Designing a nanobody against a molybdopterin synthase sulfur carrier subunit

The surface that this nanobody covers is made of short strands, the loops beside them and the C-terminal tail of the target, a molybdopterin synthase sulfur carrier subunit from Bacteroidota. All structures and effects on binding described here are computed, and none is measured in a laboratory.

The target sequence is: MIIKVLLFGVLAEKAGKEELKIENISSLDELNKHINDKYPSFKNIQFRFSVNRILISGNKKLKEGDEVAMLPPFAGG

The starting nanobody is: QVQLQESGGGLVQAGGSLRLSCAASGTSVSRLNVGWYRQAPGKERELVAGIFSGDVAIYADSVKSRFTISRDNAKNTVYLQMNSLKPEDTAVYYCAARYYGSSGESYWGQGTQVTVSS

The two are predicted to dock like this:
Amino acid sequence: MIIKVLLFGVLAEKAGKEELKIENISSLDELNKHINDKYPSFKNIQFRFSVNRILISGNKKLKEGDEVAMLPPFAGG
Amino acid sequence: QVQLQESGGGLVQAGGSLRLSCAASGTSVSRLNVGWYRQAPGKERELVAGIFSGDVAIYADSVKSRFTISRDNAKNTVYLQMNSLKPEDTAVYYCAARYYGSSGESYWGQGTQVTVSS
Repeated sequence: MIIKVLLFGVLAEKAGKEELKIENISSLDELNKHINDKYPSFKNIQFRFSVNRILISGNKKLKEGDEVAMLPPFAGG
Repeated sequence: QVQLQESGGGLVQAGGSLRLSCAASGTSVSRLNVGWYRQAPGKERELVAGIFSGDVAIYADSVKSRFTISRDNAKNTVYLQMNSLKPEDTAVYYCAARYYGSSGESYWGQGTQVTVSS
């Protein structure tokens, strides 16, 4: 199962691309751990997850075809 | 200098609709990621909808399928269409923006009051 993760704002800038493809991830908690381990350029950047264009405030199981996004804030608060 | 001005707030009955506008000046709205936030009395400000490059729209679960964010580059304006309004949608609504790719300065409007009566 491959998860497409869209990057926006400063995250896309730091990664030099607008999308990640990540294998063997079945939840947002697993994805967050993977991101923390593999993408040190995101260190100290606040972001939120969305799944299928809806903001998520906790863990969520992911399935084939889900679209995840990592969303930096629009403002500094 | 980038400035944002909200309009379109007011008093509306539950079940009604309003469209908020966030007019940008000093830059093209196509260069901005734009979000709508709301703050009710005694509550923290919360993001309700955002629009990113490529017109990718994201919503809070609490407003999903009721609110629609959109961008009109010709009018240099971002809209929030609010349908099926509920008393819990009562808040001051603010638009906020940051240049795509920036982690620096953000811009805020002054806010527009939305009041939904039961």

Residues are numbered sequentially along each chain, with no antibody numbering scheme. At the start, the binder's N33, Y37, L47, F52 and R98 surround F74 in the target's tail. CDR2 lies across the target's F8, L71 and the stretch from R53 to L55, where the binder's Y59 makes backbone-to-backbone hydrogen bonds. Each variant is compared with the template, meaning the best design so far, which is initially the starting nanobody.

What does S102Y, in CDR3, do to the design? It is predicted to be tolerated, with no real gain or loss. The serine only grazes the target's V10, and the tyrosine makes no lasting contact with the target. An aromatic ring offers plenty of surface to bury, but here it appears to find no partner. The template stays as it is.

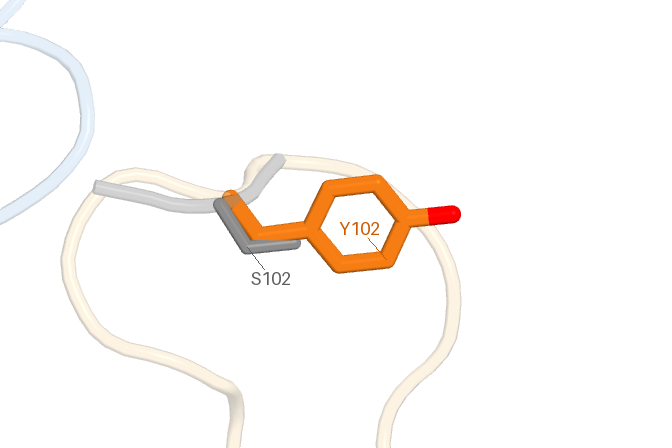
S102Y is shown with the old side chain in gray and the new one in orange, with no target residue near enough to be drawn in the blue used for the target in these close-ups. Dashes in these pictures mark polar contacts in a single prediction; the text goes by what most predictions agree on, which may be fewer bonds.

How does G54R, in CDR2, compare? This edit is predicted to strengthen binding. The glycine has no stable contact with the target, whereas the arginine lies against the target's F8 and E18, forms a salt bridge with E18 and hydrogen-bonds to the backbone of L7. Arginine probably suits the spot because its long side chain can rest on an aromatic ring while its positive tip reaches a carboxylate and a backbone carbonyl. G54R enters the template.

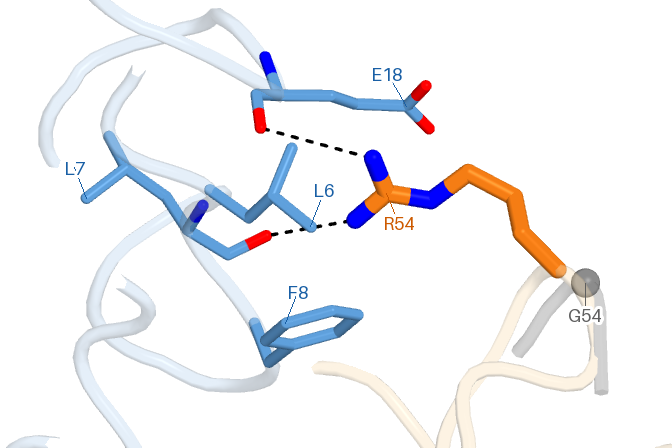
G54R is shown with the target's L6, L7, F8 and E18.

What follows from V56A, two residues further along CDR2? The modelled interaction gets weaker. Valine touches both F8 and R53 of the target, while alanine keeps only F8. The binder's F52 gains a contact with the target's P72, but the variant still falls behind. The likely reason is that a lone methyl group cannot span the space that the branched valine fills, and the template keeps V56.

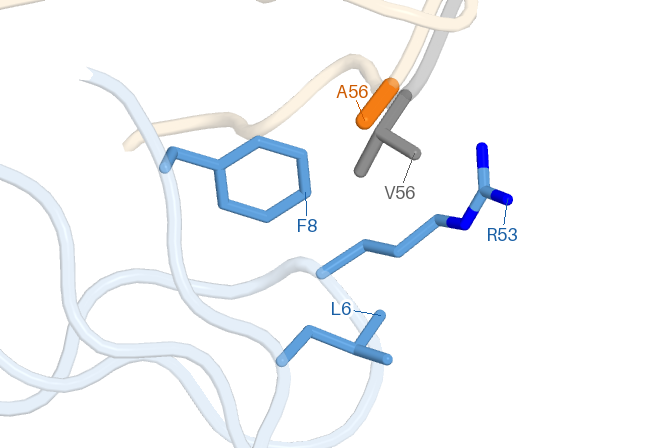
V56A is shown with the target's L6, F8 and R53.

What is the effect of Y100P, in CDR3? Computed binding is about unchanged. In this template the tyrosine has no persistent target contact, and the proline merely brushes the target's G9. Elsewhere, the binder's Y37 gains a hydrogen bond to the backbone of the target's F74, without a clear benefit overall. The large ring at position 100 seems dispensable, but the edit is not adopted.

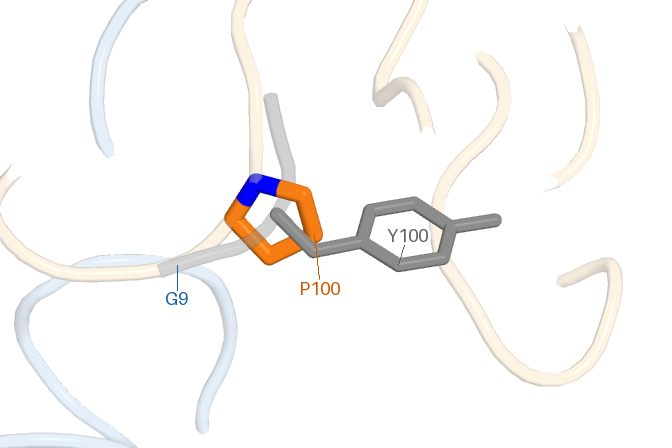
Y100P is shown with the target's G9.

How does the design respond to N33D/F52Y, which changes CDR1 and CDR2 together? The variant is expected to be a stronger binder. D33 rests against the target's F74 as the asparagine does. Y52 retains the phenylalanine's contacts with the target's F8, L71 and F74 and adds a hydrogen bond to the backbone of P72. Tyrosine can fill the same hydrophobic space as phenylalanine while offering a hydroxyl to a nearby carbonyl, which makes it a plausible source of the gain. The edits arrive together, however, so neither can be given the credit alone. Both are carried forward.

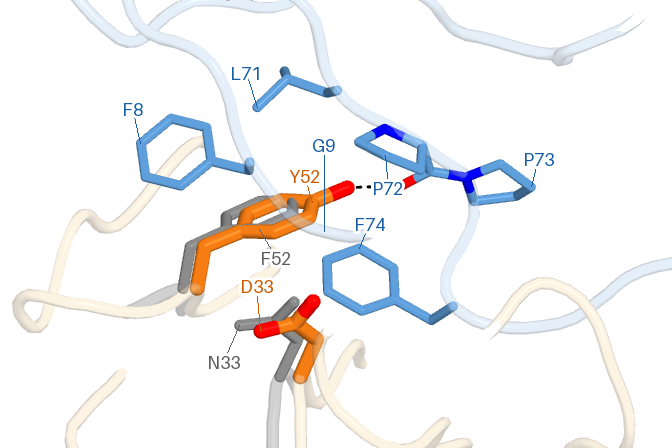
N33D/F52Y is shown with the target's F8, G9, L71, P72, P73 and F74.

What happens with G101R, in CDR3? Predicted binding stays roughly level. The glycine lightly touches the target's G9, V10 and E13. The arginine sits against G9 and E13 and forms salt bridges with E13 and E18, so the contacts look richer than the outcome suggests. One possibility is that the cost of ordering a long side chain and stripping water from its charge cancels the benefit. The target's E18 also already has a partner in the binder's R54. The template retains G101.

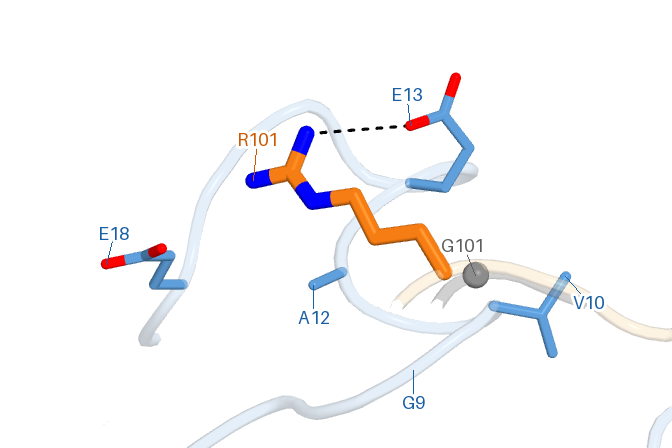
G101R is shown with the target's G9, V10, A12, E13 and E18.

What does Y100P do now that the template includes N33D/F52Y? Here it is predicted to be advantageous. The tyrosine in this template lies against the target's G9, which the proline only skims, and the binder's R98 loses its contact with the target's A75. These changes do not explain the improvement. Proline restricts the backbone and might help CDR3 hold a suitable shape, though any such benefit must depend on context, since the same edit is neutral in the earlier template. Y100P is kept, joining G54R and N33D/F52Y.

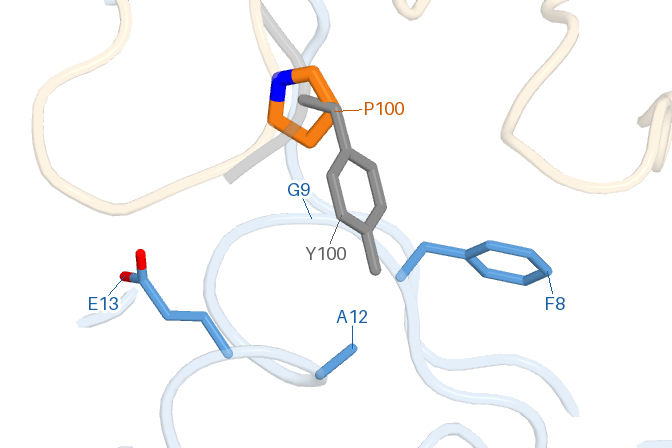
Y100P is shown with the target's F8, G9, A12 and E13.

How does I58G/S106L, with an edit in CDR2 and another in CDR3, fare? Computed binding goes down sharply. The isoleucine nestles against the target's R53, L55 and L71, whereas glycine is left with faint contacts to R53 and L55. At position 106, serine touches the target's A75 and hydrogen-bonds to the backbone of G76. Leucine contacts F74 and A75 but gives up that bond. The binder's Y59 picks up a contact with the target's R53, which evidently does not make up the difference. Either the missing hydrophobic bulk or the missing hydrogen bond could contribute, and both edits are dropped.

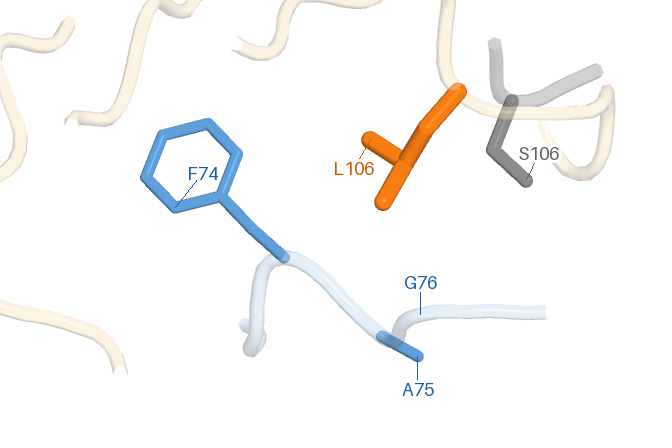
S106L is shown with the target's F74, A75 and G76.

What comes of R54G/A57P, both in CDR2? The pair is predicted to weaken binding. Returning position 54 to glycine removes the salt bridge with the target's E18, the hydrogen bond to the L7 backbone and the contact with F8. Proline at 57, like the alanine it replaces, only just reaches the target's R53. Losing the arginine is a reasonable explanation, given the earlier result for G54R, but this variant cannot separate that from any effect of proline on the backbone. The template is unchanged.

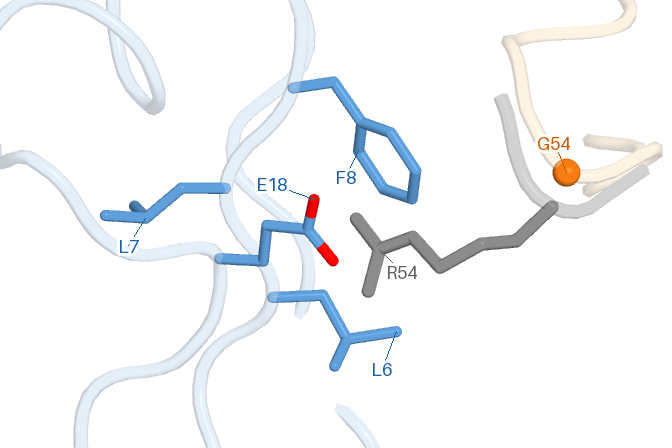
R54G is shown with the target's L6, L7, F8 and E18.

What does G35L, in CDR1, bring? The variant is expected to be a much weaker binder. Leucine makes fuller contact with the target's F74 than glycine does, but the binder's Y37 loses its own contact with that ring. The hydrogen bonds from the binder's Y52 to the target's P72 and from S106 to G76 also disappear. New contacts, of the binder's I58 with the target's S50 and of W108 with G76, do not compensate. Glycine probably leaves room for F74, so that adding a side chain displaces the tail from its other partners. G35 stays.

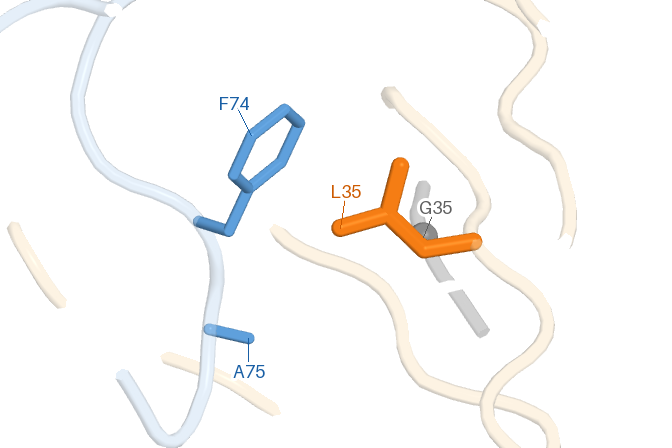
G35L is shown with the target's F74 and A75.

How does A57V, in CDR2, affect the interaction? Computed binding goes down. Both alanine and valine make only glancing contact with the target's R53, and the other change is a new contact between the binder's A96 and the target's F74. The contacts leave this loss unexplained, and the template keeps its alanine.

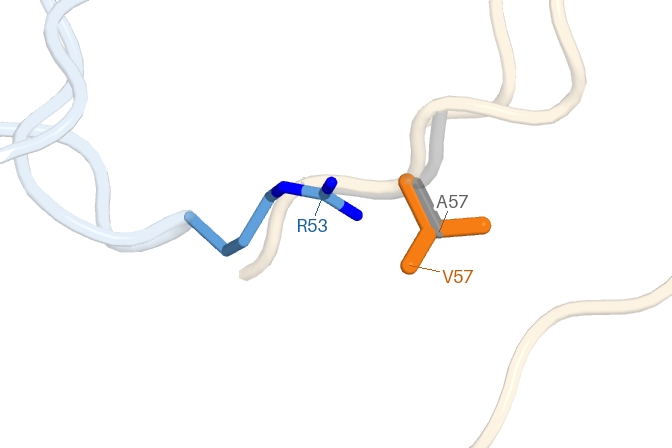
A57V is shown with the target's R53.

What is the result of Y52N, in CDR2? It is predicted to be severely damaging. Tyrosine reaches the target's F8, L71 and F74 and hydrogen-bonds to the P72 backbone, while asparagine retains only F8. The disturbance spreads: the binder's L47 loses the target's F74, and R54 loses both F8 and its hydrogen bond to L7. The binder's I58 gains contacts with the target's F8 and S50, and A96 with F74, without rescuing the variant. Since phenylalanine and tyrosine both span this hydrophobic patch, the aromatic ring is probably what the position needs, and a short polar group cannot stand in for it. Y52 remains.

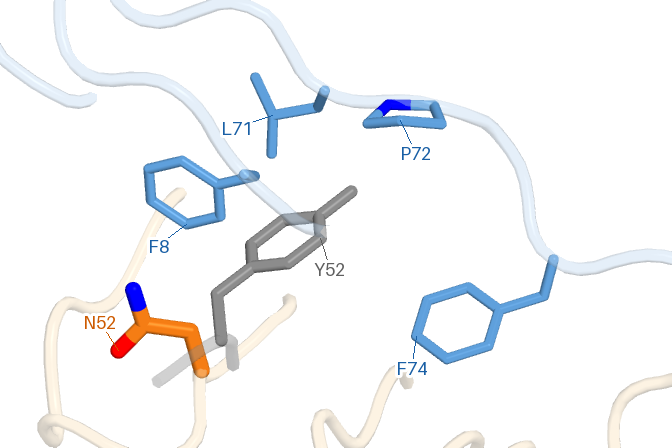
Y52N is shown with the target's F8, L71, P72 and F74.

Where does A57W/P100I, in CDR2 and CDR3, leave the design? The modelled interaction gets far weaker. For all its size, tryptophan only grazes the target's R53, as alanine does, and isoleucine loses the proline's light touch on G9. The binder's R98 gains a contact with the target's A75, and S103 with V10. Little in these contacts accounts for so large a drop. A change in the shape of either loop is possible, but the two edits cannot be told apart, and neither is retained.

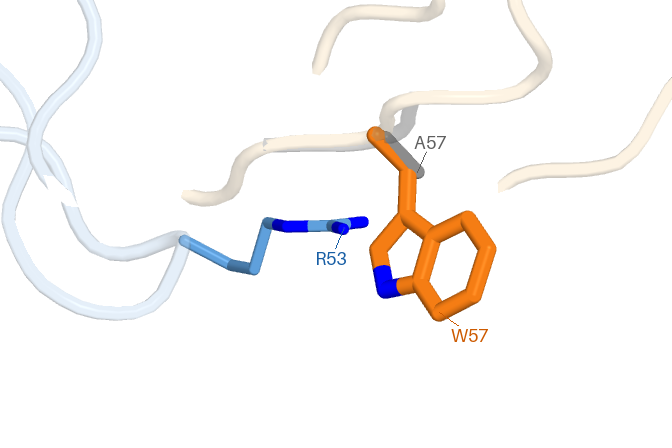
A57W is shown with the target's R53.

What about G50M/R98L, which also alters CDR2 and CDR3? This pair is predicted to weaken binding greatly. Methionine presses against the target's L55 and F74, where glycine just brushes F74. Leucine at 98 keeps the arginine's contact with F74 but cannot make its hydrogen bond to the P73 backbone. The binder's L47 loses F74 and Y52 loses its hydrogen bond to P72, although Y37 gains the target's A75 and I58 gains S50. Crowding around F74, as suspected for G35L, could be responsible, as could the loss of polar anchors for the tail. The template keeps G50 and R98.

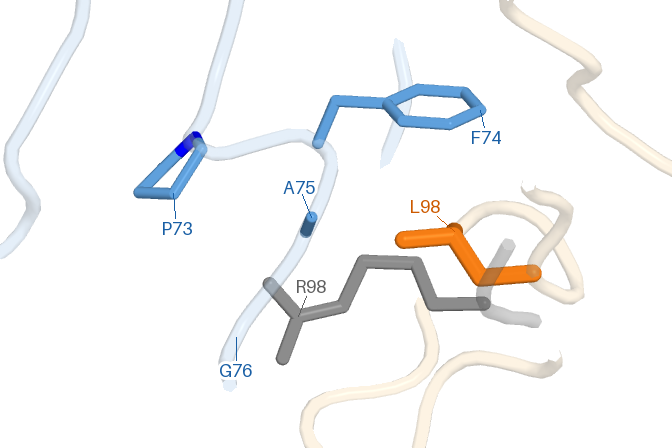
R98L is shown with the target's P73, F74, A75 and G76.

How does I58S, in CDR2, perform? It is expected to make a weaker binder. Of the isoleucine's contacts with the target's R53, L55 and L71, serine preserves only L55. The binder's V56 also loses R53, and S106 loses its hydrogen bond to G76. This single edit suggests that position 58 needs hydrophobic bulk to cover the two leucines and the aliphatic part of R53. That agrees with I58G/S106L, although it does not show how that larger loss divides between its edits. I58 is retained.

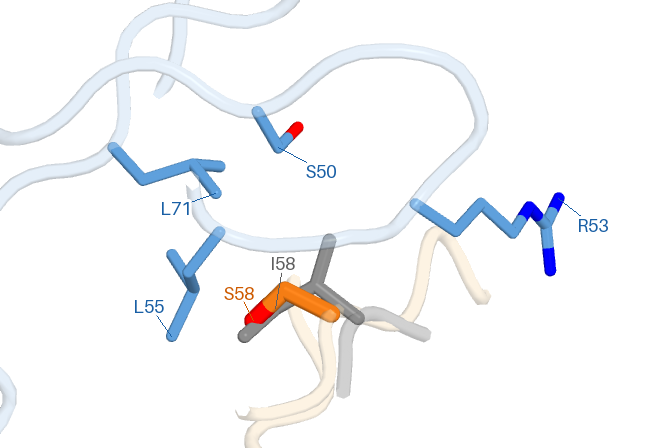
I58S is shown with the target's S50, R53, L55 and L71.

What does R54G do by itself? The modelled interaction weakens. Glycine again gives up the arginine's contacts with the target's L7, F8 and E18, and a new contact between the binder's I58 and the target's S50 does not offset them. The arginine therefore still matters in the present template, and its removal could be enough to explain the result for R54G/A57P. R54 stays in place.

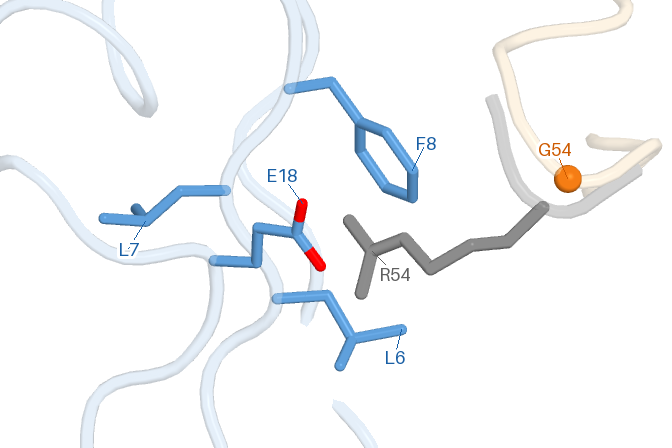
R54G is shown with the target's L6, L7, F8 and E18.

What is the effect of I51K/A57N, both in CDR2? The pair is predicted to be tolerated, leaving binding much as it is. Position 51 has only marginal contact with the target's F74 before and after, and the same holds for position 57 and the target's R53. The binder's R98 gains a contact with the target's A75. Both edited side chains seem peripheral to the interface, which may be why polar replacements pass, although A57V shows that position 57 is not free to take just any residue. The template does not change.

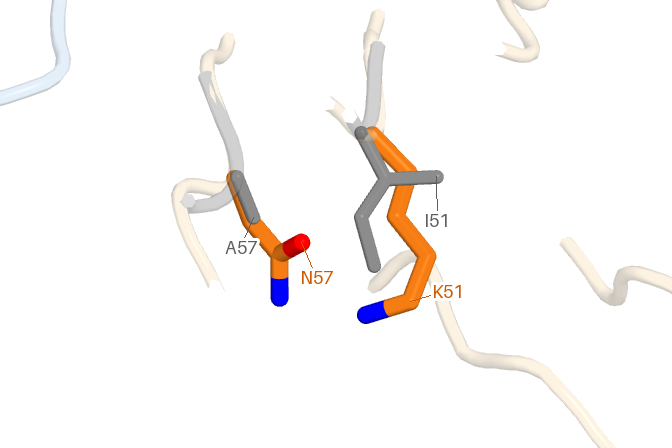
I51K/A57N is shown with no target residue close enough to be drawn.

The best design overall is the template carrying N33D/F52Y/G54R/Y100P. It is expected to be a far stronger binder than the starting nanobody, and its interface is predicted with confidence.

Its sequence is: QVQLQESGGGLVQAGGSLRLSCAASGTSVSRLDVGWYRQAPGKERELVAGIYSRDVAIYADSVKSRFTISRDNAKNTVYLQMNSLKPEDTAVYYCAARYPGSSGESYWGQGTQVTVSS

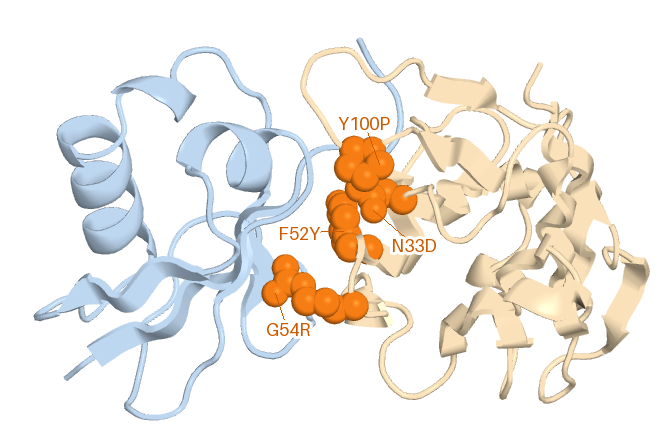
The whole final complex is shown with the target in pale blue, the binder in pale orange and the side chains that differ from the start as orange spheres.

The predictions favor a binder that cradles the target's F74 while hydrogen-bonding to the backbone of the tail. The binder's D33, Y37, L47, Y52 and R98 surround that ring, and Y52, R98, Y37 and S106 bond to the target's P72, P73, F74 and G76, respectively. In CDR2, the favored choices are an aromatic residue at 52, an arginine at 54 reaching the target's L7, F8 and E18, and branched hydrophobic side chains at 56 and 58. The backbone pairing of Y59 with the target's R53 and L55 is present in both the starting and final designs. Proline at 100 is favored alongside N33D/F52Y, for reasons the contacts do not reveal.

The predictions argue against shrinking positions 52, 54, 56 or 58, and against filling the space beside the target's F74 at position 35. More tentatively, because the evidence comes from paired edits, they discourage bulk at 50 and leucine in place of the hydrogen-bonding residues at 98 and 106. Valine or tryptophan at 57 is also best avoided, though only valine is tested alone. Larger side chains at 101 and 102 bring no predicted gain, even when they add salt bridges, as R101 does.